# Tuning a helical minibinder against UPF0235 protein JI75_06240

The starting design is an 83-residue, three-helix minibinder. Its target is UPF0235 protein JI75_06240 from Eggerthellaceae, or possibly one domain of it.

Target sequence: MTPTKPVPSFSQLNFLVTPRSGRDEVVGLVIRADGSPEVRVRVTAPPDKGRANKAVCNLVAKQLRIGKTRVSVASGETSRHKRLDIQVDAEALQGWLEGLQVLEGR

Starting binder: EEEEEEEEDEEERRLREMANAVFQFKVYLLYAYLRARKRSPGMSPEELKRRIARKGRRQAPGFGIPYAKELEEALQAFLRRIQ

Predicted starting complex, target first:
């Protein structure tokens, strides 16, 4: 089957966001107990819902070298466990993930 | 009454959901591969392939039963990279 309209480039990815940290940083990649992948990050922003959300989106956009508007919170606005929409080429996102520390998590 | 627009929006949503499921599955396979190599650095490519294939097939339904064909294709493509 030949697609007549390309699928938009986007990926949803789970994040665990730890606020009030000493620096903005990506800690690594883990698989949760339910089998879902999760990227763990730290942000300096306080735990206020809007500030941590903005901080994690900005951090991810910076890491991938894409515009801030290409990263948004898809769900989990009031939770440390967030799902983000990331509008970037899937191969670029895969390459970024390949460089992350593998975390041993449950 | 505007069911045609809703059906086109729904089809776009299904395509996005399928693409995301495939992507999430690839991330799972990447993690399983990297973890296996970290825990057992001397494991042969053949043993890595068997391990990743088993883990991938066991977990694939959790990423979306309607996408079984696409997930199996992604698994096969991932295994070919382990050479």
């Amino acid at each position: 089957m030949t697609p007549t309209k390309p699928v938009p480039s986007f990926s949803q990815l789970n994040f665990l966001v730890t606020p009030r940290s000493g620096r903005d940083e990506v800690v690594g990649l883990v698989i949760r107990a339910d089998g879902s992948p999760e990227v763990r990050v730290r942000v300096t922003a306080p735990p206020d819902k809007g500030r941590a959300n903005k901080a994690v989106c900005n951090l991810v956009a910076k890491q991938l070298r894409i515009g801030k508007t290409r990263v948004s919170v898809a769900s989990g606005e009031t939770s440390r466990h967030k799902r983000l929409d990331i509008q970037v080429d899937a191969e670029a996102l895969q390459g970024w993930l390949e460089g992350l520390q593998v975390l041993e998590g449950r | 009454e505007e069911e045609e627009e809703e059906e086109e929006d729904e089809e776009e949503r299904r395509l996005r959901e399928m693409a995301n499921a495939v992507f999430q599955f690839k991330v799972y396979l990447l993690y399983a591969y990297l973890r296996a190599r970290k825990r057992s650095p001397g494991m042969s490519p053949e043993e890595l392939k068997r391990r990743i294939a088993r883990k991938g097939r066991r977990q694939a339904p959790g990423f979306g039963i309607p996408y079984a064909k696409e997930l199996e294709e992604a698994l096969q493509a991932f295994l070919r990279r382990i050479q």

All structures and outcomes here come from computer predictions, with nothing measured in the lab.

The binder lies against the target mainly through its first helix. Binder Asn20 and Gln24 meet a target strand at Gln12. Binder Phe23, Val27, Leu30, Tyr31 and Leu34 cover a largely nonpolar surface formed by target Leu29, Ile31, Pro37, Leu93, Leu97 and Val102. Farther along, binder Arg35 and Arg39 pair with Glu104 in the target's C-terminal loop.

Each trial modifies the parent sequence, meaning the best design so far. Mutated positions always belong to the binder.

## Trial 1

Serine goes in place of Glu2, which has no lasting target contact at the start of the first helix. The variant looks like neither a better nor a worse predicted binder, so the parent stays. Ser2 is also clear of the target, which probably explains the indifference.

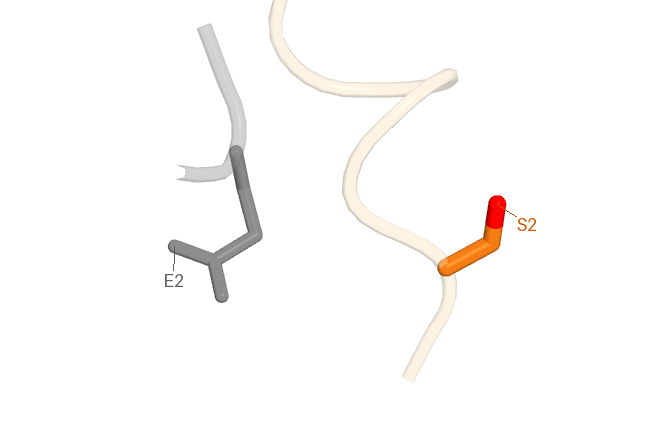
Serine in place of Glu2, overlaid with the old side chain gray and the new one orange; target residues, blue in these close-ups, are too distant to appear. The close-ups each come from a single predicted structure, whose polar contacts are dashed; the discussion ignores those that don't recur across predictions.

## Trial 2

Serine in place of Glu2 returns, with leucine in place of Glu4 and valine in place of Ala32. None of the old residues holds a target contact. Swapped into the parent, the trio greatly boosts predicted binding, and all three mutations carry forward.

The new residues stay off the target too, although binder Arg35 now rests on target Val102. The contacts hardly explain so large a gain. Since Ser2 alone was neutral, I suspect an indirect effect involving Leu4 or Val32, but neither is isolated.

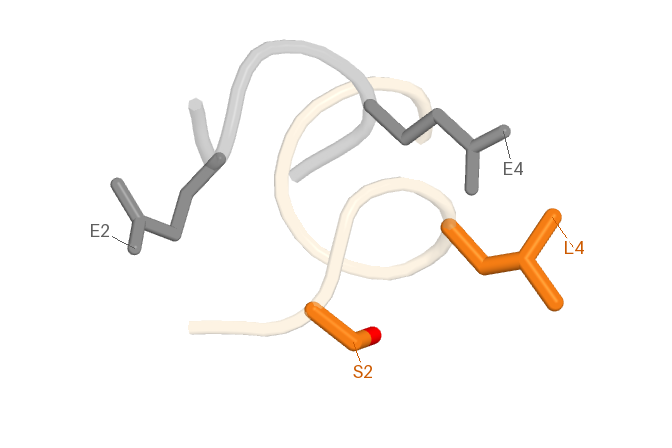
Overlay of serine in place of Glu2 and leucine in place of Glu4, with no target residue nearby.

## Trial 3

This trial puts proline in place of Val27, glutamate in place of Arg35 and valine in place of Lys38. Val27 nestles among target Leu29, Pro37 and Leu97. Arg35 meets target Val102 and Glu104, and Lys38 hydrogen-bonds to the Val102 backbone.

With these mutations, the binder is expected to bind far less tightly, and no reliable docked arrangement emerges. Proline could distort the helix, Glu35 could repel target Glu104, and valine cannot make lysine's hydrogen bond.

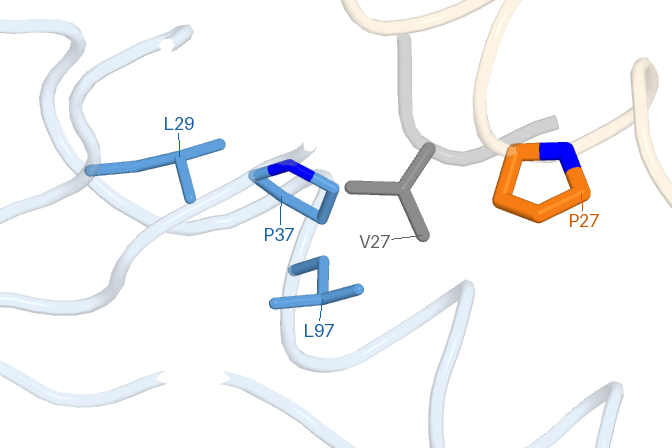
Proline in place of Val27, with target Leu29, Pro37 and Leu97.

## Trial 4

Here we have methionine in place of Glu12, glutamate in place of Gln24 and tryptophan in place of Tyr28. Glu12 only grazes target Val7, Gln24 hydrogen-bonds to the target Gln12 backbone, and Tyr28 leans on target Ile31. My guess from the model is that the set greatly weakens binding.

Met12 makes no lasting contact. Glu24 touches target Pro37 and forms a salt bridge with target Arg83, while Trp28 lies on target Gly35. Binder Tyr31, however, loses target Leu29, Val30 and its hydrogen bond to Leu103. The new contacts apparently fail to repay those lost.

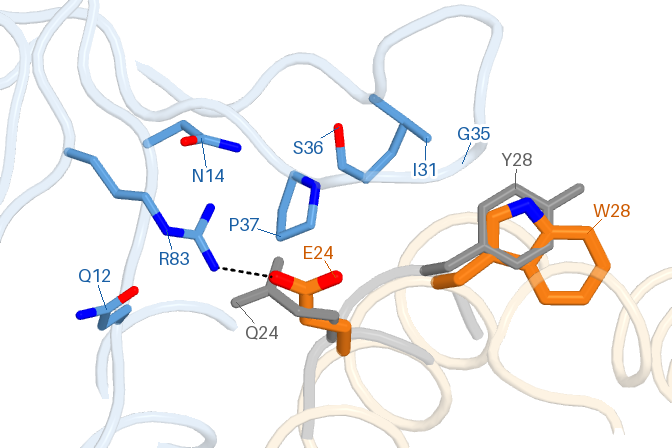
Glutamate in place of Gln24 and tryptophan in place of Tyr28, with target residues including Gln12, Ile31, Gly35, Pro37 and Arg83.

## Trial 5

The mutations are tryptophan in place of Glu11, alanine in place of Tyr31 and tyrosine in place of Phe78. Glu11 is off the interface, and Phe78 brushes target Gln94. Tyr31 spans target Leu29, Val30, Ile31 and Val102 and hydrogen-bonds to the Leu103 backbone. The variant looks like a much worse predicted binder than the parent.

Ala31 retains only target Ile31, and neither Trp11 nor Tyr78 engages. Binder Val27 loses target Leu29, and binder Arg35 abandons target Val102 and Glu104 for Ile31. Removing the tyrosine ring is the likeliest cause, though it is not tested alone.

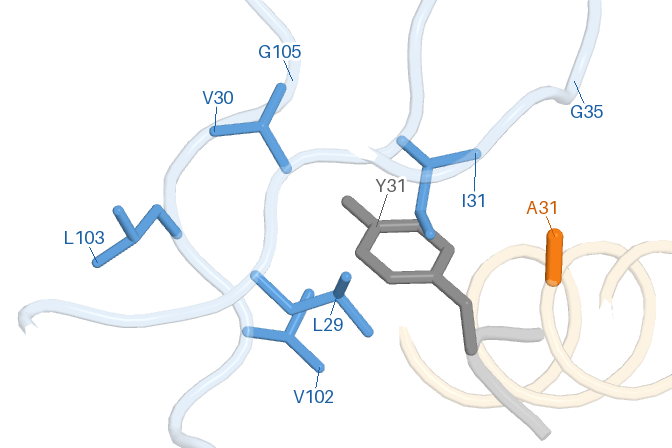
Alanine in place of Tyr31, with target residues including Leu29, Val30, Ile31, Val102 and Leu103.

## Trial 6

Methionine goes in place of Leu34, which sits against target Val102. In the parent background, this mutation boosts predicted binding, and Met34 carries forward.

Met34 keeps target Val102 and also reaches Glu98 on the target helix. A longer, unbranched nonpolar side chain probably fits the space between helix and loop better.

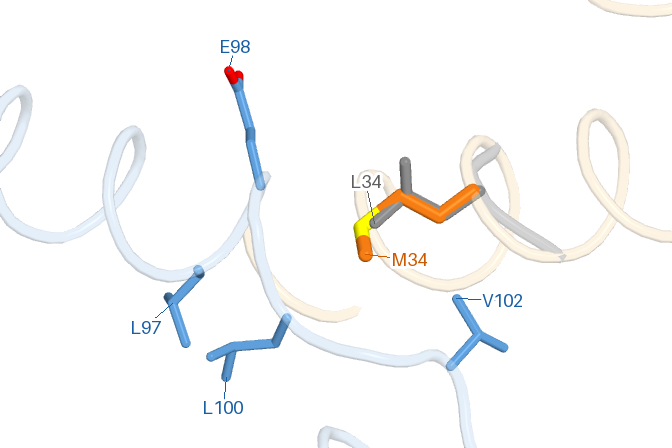
Methionine in place of Leu34, with target Leu97, Glu98, Leu100 and Val102.

## Trial 7

Alanine goes in place of Glu47, a second-helix residue away from the target. With Ala47, the binder is expected to bind about as tightly, and the parent is kept. Alanine makes no contact either, and presumably suits the helix well enough.

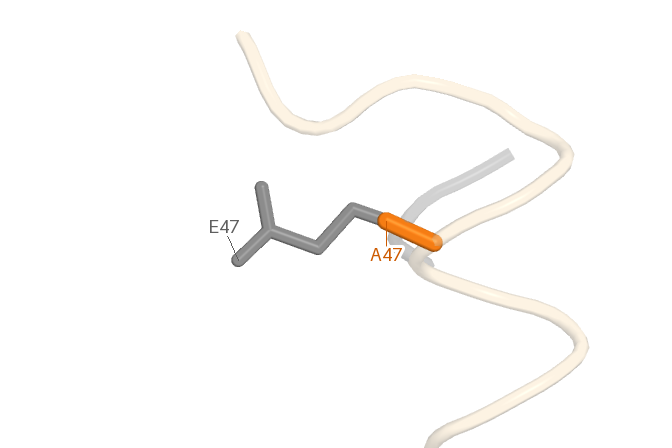
Alanine in place of Glu47, with no target residue close enough to draw.

## Trial 8

Lysine goes in place of Arg39, which forms a salt bridge with target Glu104. My reading of the prediction is that binding is essentially unchanged, so Arg39 stays. Lys39 keeps the positive charge but only skims Glu104, suggesting that a close ion pair at this edge adds little.

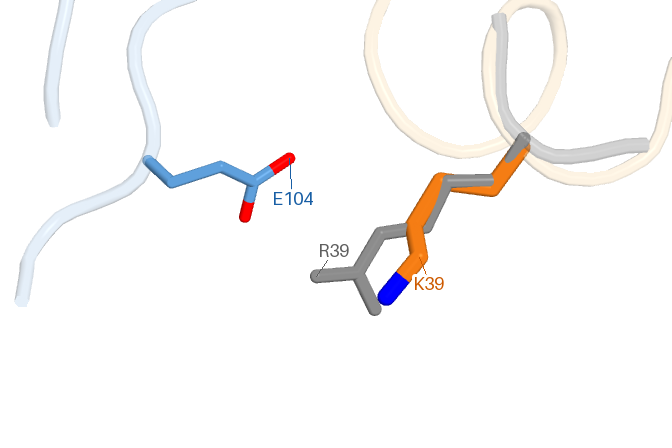
Lysine in place of Arg39, with target Glu104.

## Trial 9

This trial combines lysine in place of Glu11, serine in place of Asn20 and alanine in place of Tyr31. Glu11 has no partner, Asn20 lies against target Gln12, and Tyr31 bridges the target's strand and C-terminal loop. The variant looks far worse than the parent in predicted binding.

Lys11 stays clear, Ser20 just brushes target Phe10 and Gln12, and Ala31 again keeps only target Ile31. Binder Val27 and Arg35 lose the same partners as in trial 5. That repetition, with different companion mutations, strengthens the case for Tyr31.

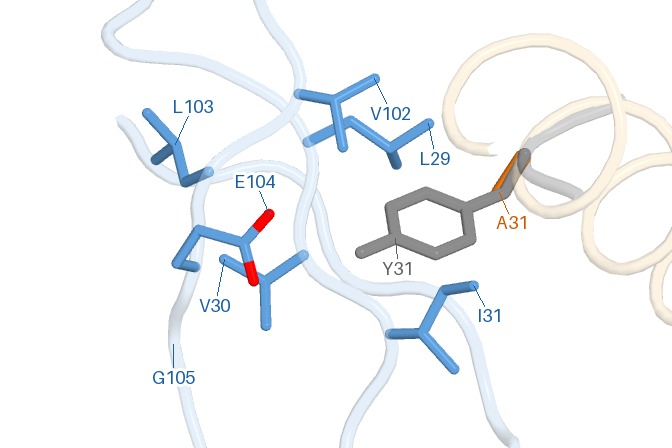
Alanine in place of Tyr31, with target Leu29 to Ile31 and Val102 to Gly105.

## Trial 10

Next come histidine in place of Phe23, phenylalanine in place of Arg35 and isoleucine in place of Phe63. In this parent, Phe23 touches target Ser11 and Leu93, Arg35 meets target Val102 and Glu104, and Phe63 reaches from the second helix to target Pro37. Together, the swaps severely impair predicted binding.

His23 keeps only Leu93, Phe35 touches Val102 and Glu104 without a salt bridge, and Ile63 loses the target. Poorer nonpolar coverage at 23 and 63 is a plausible cause, but the effects cannot be separated.

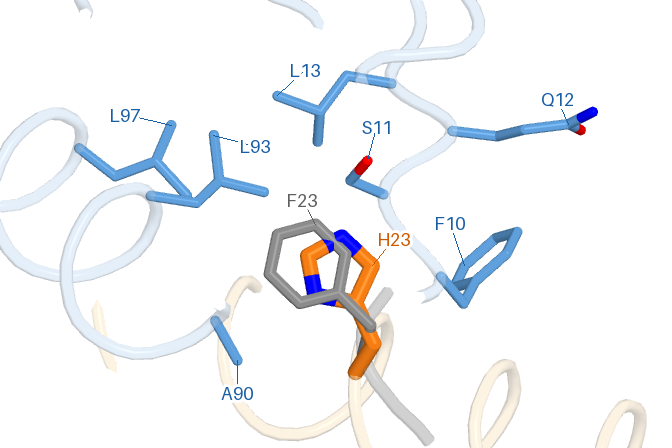
Histidine in place of Phe23, with target residues including Ser11, Leu93 and Leu97.

## Trial 11

This variant has glutamine in place of Asn20, methionine in place of Val27 and methionine in place of Arg35. The old residues contact, respectively, target Gln12, the Leu29/Pro37/Leu97 pocket, and Val102 with Glu104.

The binder is expected to bind much less tightly, and its placement becomes uncertain. Methionine may be too long for the pocket that valine fills, though the other mutations could contribute.

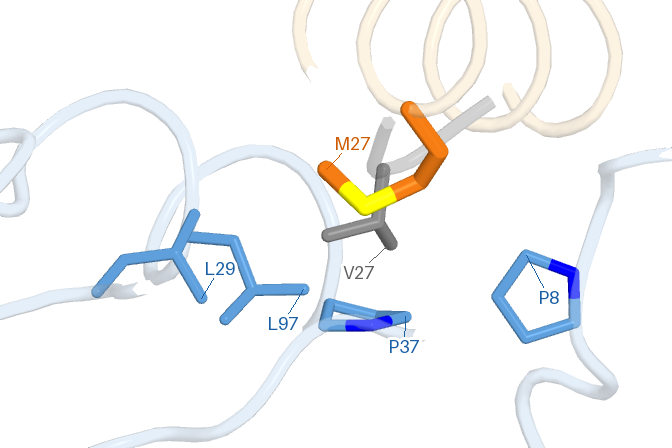
Methionine in place of Val27, with target Pro8, Leu29, Pro37 and Leu97.

## Trial 12

Here we get arginine in place of Glu8, arginine in place of Lys26 and serine in place of Arg35. Of the old residues, only Arg35 engages the target, at Val102 and Glu104. Going by the model, my guess is that binding stays about the same, and the parent stands.

Arg8 makes no contact, Arg26 hydrogen-bonds to target Gln94, and Ser35 merely grazes Val102. Either the Arg35 salt bridge is dispensable or the other mutations offset its loss. This cautions against blaming position 35 for the earlier drops.

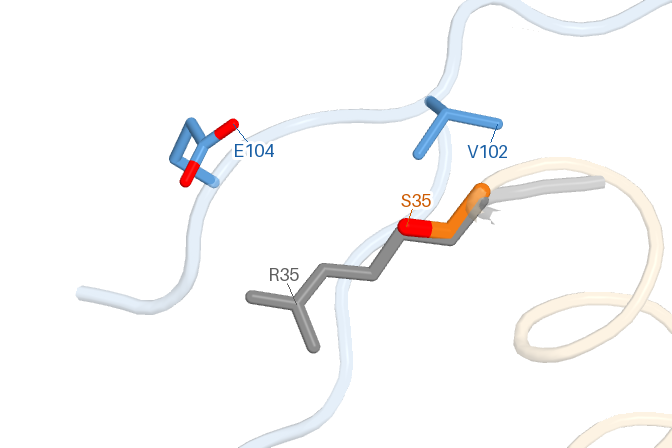
Serine in place of Arg35, with target Val102 and Glu104.

## Trial 13

The mutations are leucine in place of Phe23, alanine in place of Val27 and arginine in place of Lys38. Phe23 covers target Ser11 and Leu93, Val27 fills its pocket, and Lys38 hydrogen-bonds to the target Val102 backbone.

The variant looks like a far poorer predicted binder, with no dependable docking geometry. Each swap seems mild, but shrinking two neighbors on one helix face may leave the nonpolar center underfilled.

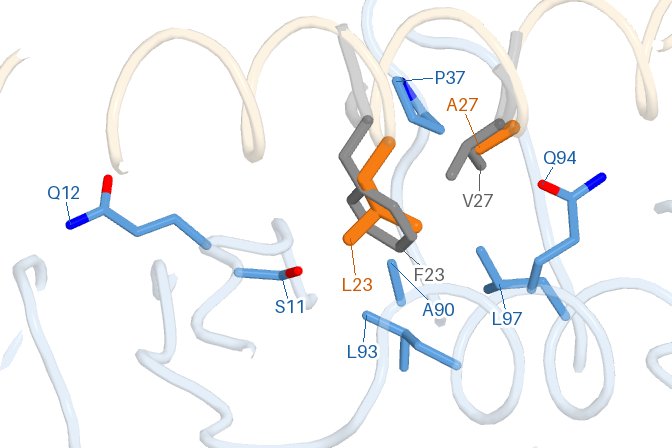
Leucine in place of Phe23 and alanine in place of Val27, with target residues including Ser11, Pro37, Leu93 and Leu97.

## Trial 14

Lysine goes in place of Met34, which lies between target Glu98 and Val102. Swapped into the parent, it sharply impairs predicted binding.

Lys34 still touches Val102 and hydrogen-bonds to the Glu98 backbone, without forming a salt bridge. Binder Phe23 gains target Leu97, while binder Arg35 loses Val102. Putting a charge in this largely nonpolar spot probably costs more than the hydrogen bond returns.

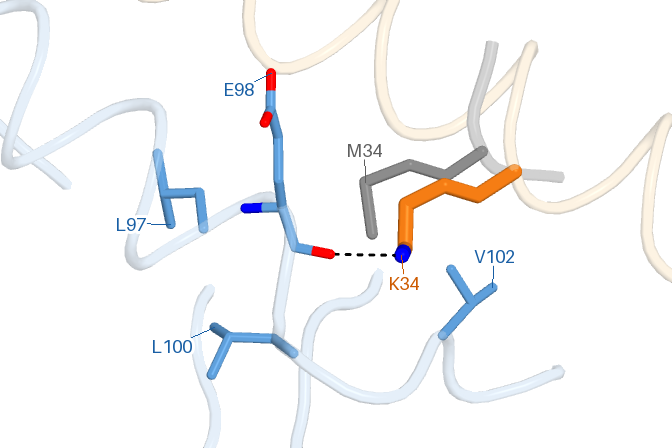
Lysine in place of Met34, with target Leu97, Glu98, Leu100 and Val102.

## Trial 15

This trial uses aspartate in place of Glu11, lysine in place of Arg16 and aspartate in place of Leu30. Glu11 and Arg16 have no stable partners in this parent, while Leu30 rests on target Leu97 and Glu98. With this set, the binder is expected to bind far less tightly.

Asp11 stays clear and Lys16 picks up target Pro8 and Phe10, but Asp30 sits near the equally negative target Glu98. The binder shifts, making new contacts with target Gly35, Pro37 and Gln94 while its Val27 and Tyr31 leave target Leu29. Repulsion and lost packing at position 30 are my main suspects.

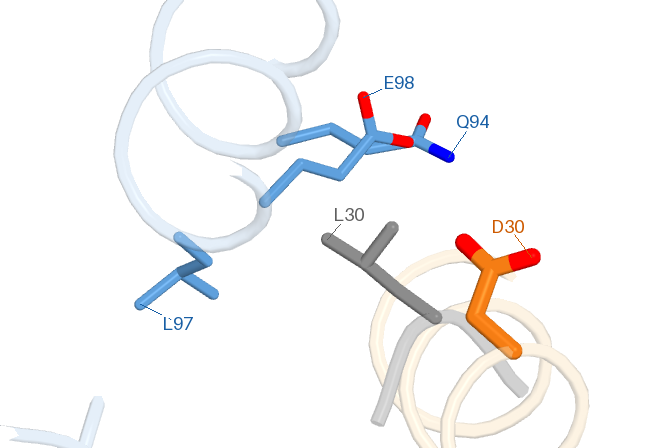
Aspartate in place of Leu30, with target Gln94, Leu97 and Glu98.

## Trial 16

Tyrosine goes in place of Met34, the residue against target Glu98 and Val102. My reading of the model is that it drastically weakens binding.

No trustworthy complex is predicted, so the new contacts are unknown. A broad, rigid ring may not fit a space that accepts leucine and favors methionine.

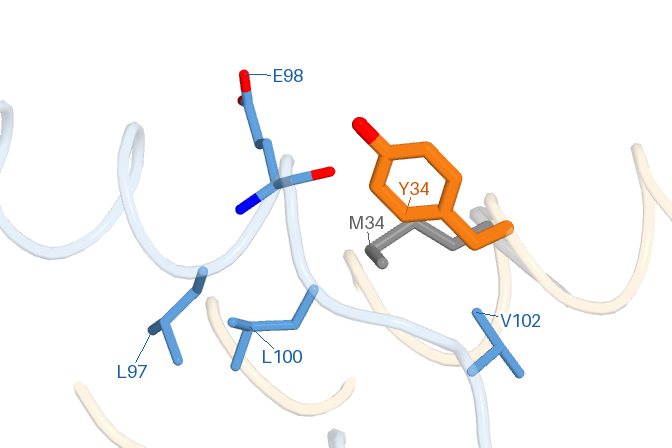
Tyrosine in place of Met34, overlaid on the parent's pose, with target Leu97, Glu98, Leu100 and Val102.

## Trial 17

This variant carries leucine in place of Phe23, methionine in place of Gln24 and phenylalanine in place of Tyr31. Phe23 touches target Ser11 and Leu93, while Gln24 and Tyr31 hydrogen-bond to the target backbone at Gln12 and Leu103. It looks like a much weaker predicted binder than the parent.

The binder moves. Leu23 meets target Leu93 and Gln94, Met24 meets Leu13 and Pro37, and Phe31 keeps only Ile31 and Val102. Some peripheral contacts appear, but binder Val27, Leu30 and Met34 each lose a partner. The two missing hydrogen bonds may be what held the helix in register.

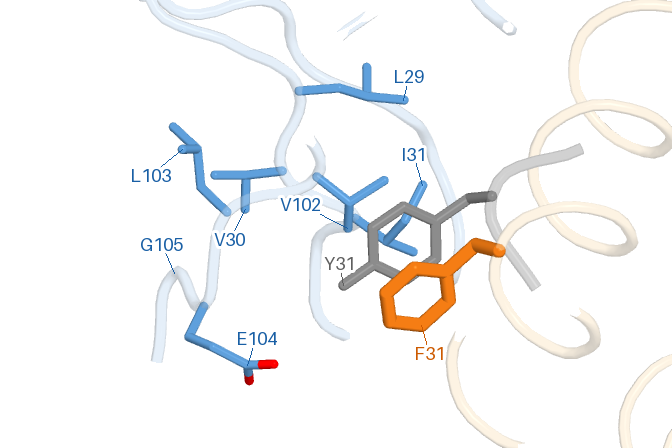
Phenylalanine in place of Tyr31, with target Leu29 to Ile31 and Val102 to Gly105.

## Trial 18

Asparagine goes in place of Glu1, which has no target partner at the binder's N-terminus. The swap does not appreciably alter predicted binding and is not kept. Asn1 likewise stays off the target, so its chemistry probably matters little.

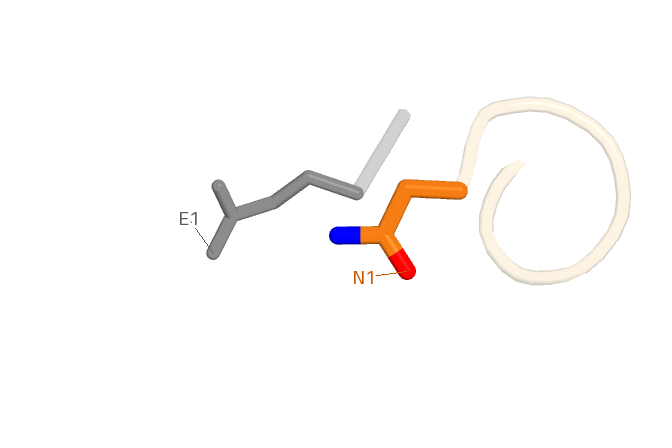
Asparagine in place of Glu1, with no target residue in range.

## Trial 19

Here the mutations are leucine in place of Glu8, phenylalanine in place of Asn20 and glutamate in place of Met34. Glu8 is off the interface, Asn20 touches target Gln12, and Met34 touches target Glu98 and Val102.

The binder is expected to bind much less tightly, and the model cannot place it with confidence. Phe20 could crowd the target strand, and Glu34 could bring a like charge next to target Glu98.

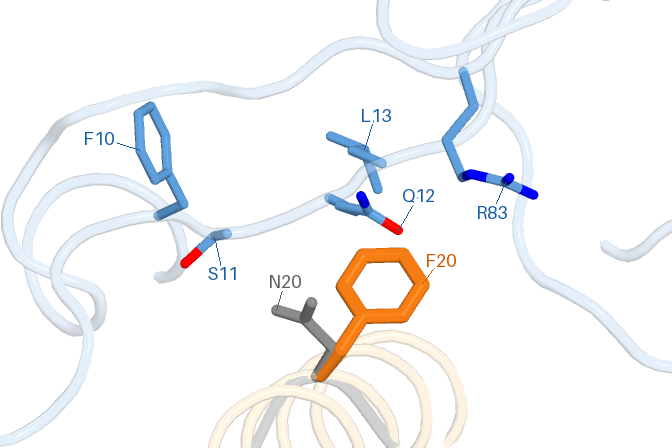
Phenylalanine in place of Asn20, overlaid on the parent's pose, with target Phe10 to Leu13 and Arg83.

## What the target wants

The best design is the one from trial 6, carrying Ser2, Leu4, Val32 and Met34. It is predicted to bind far better than the start, with a confidently modelled interface.

Final binder: ESELEEEEDEEERRLREMANAVFQFKVYLLYVYMRARKRSPGMSPEELKRRIARKGRRQAPGFGIPYAKELEEALQAFLRRIQ

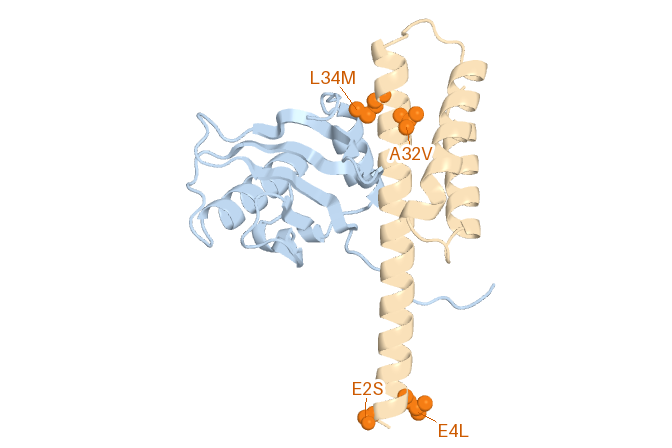
The final complex, with the target pale blue, the binder pale orange and side chains that differ from the start as orange spheres.

The predictions favor a helix with a well-fitted nonpolar face. That means binder Phe23 on target Leu93, a compact Val27 among target Leu29, Pro37 and Leu97, and Leu30 on the target helix, flanked by aromatics at 28 and 63. They also favor Tyr31, for its ring and its hydrogen bond to the target Leu103 backbone, and Gln24, for its bond to the target Gln12 backbone. These preferences are inferred from combined mutations.

The most direct evidence is at position 34, where flexible, nonpolar methionine is predicted to beat leucine, and lysine and tyrosine fare far worse. The salt bridges to target Glu104 look more negotiable. Leu4 and Val32 are worth keeping, although their role is unexplained.

The predictions argue against charge at 30 or 34, proline or a size change at 27, and a small residue at 31. They also discourage trading backbone hydrogen bonds for new contacts elsewhere.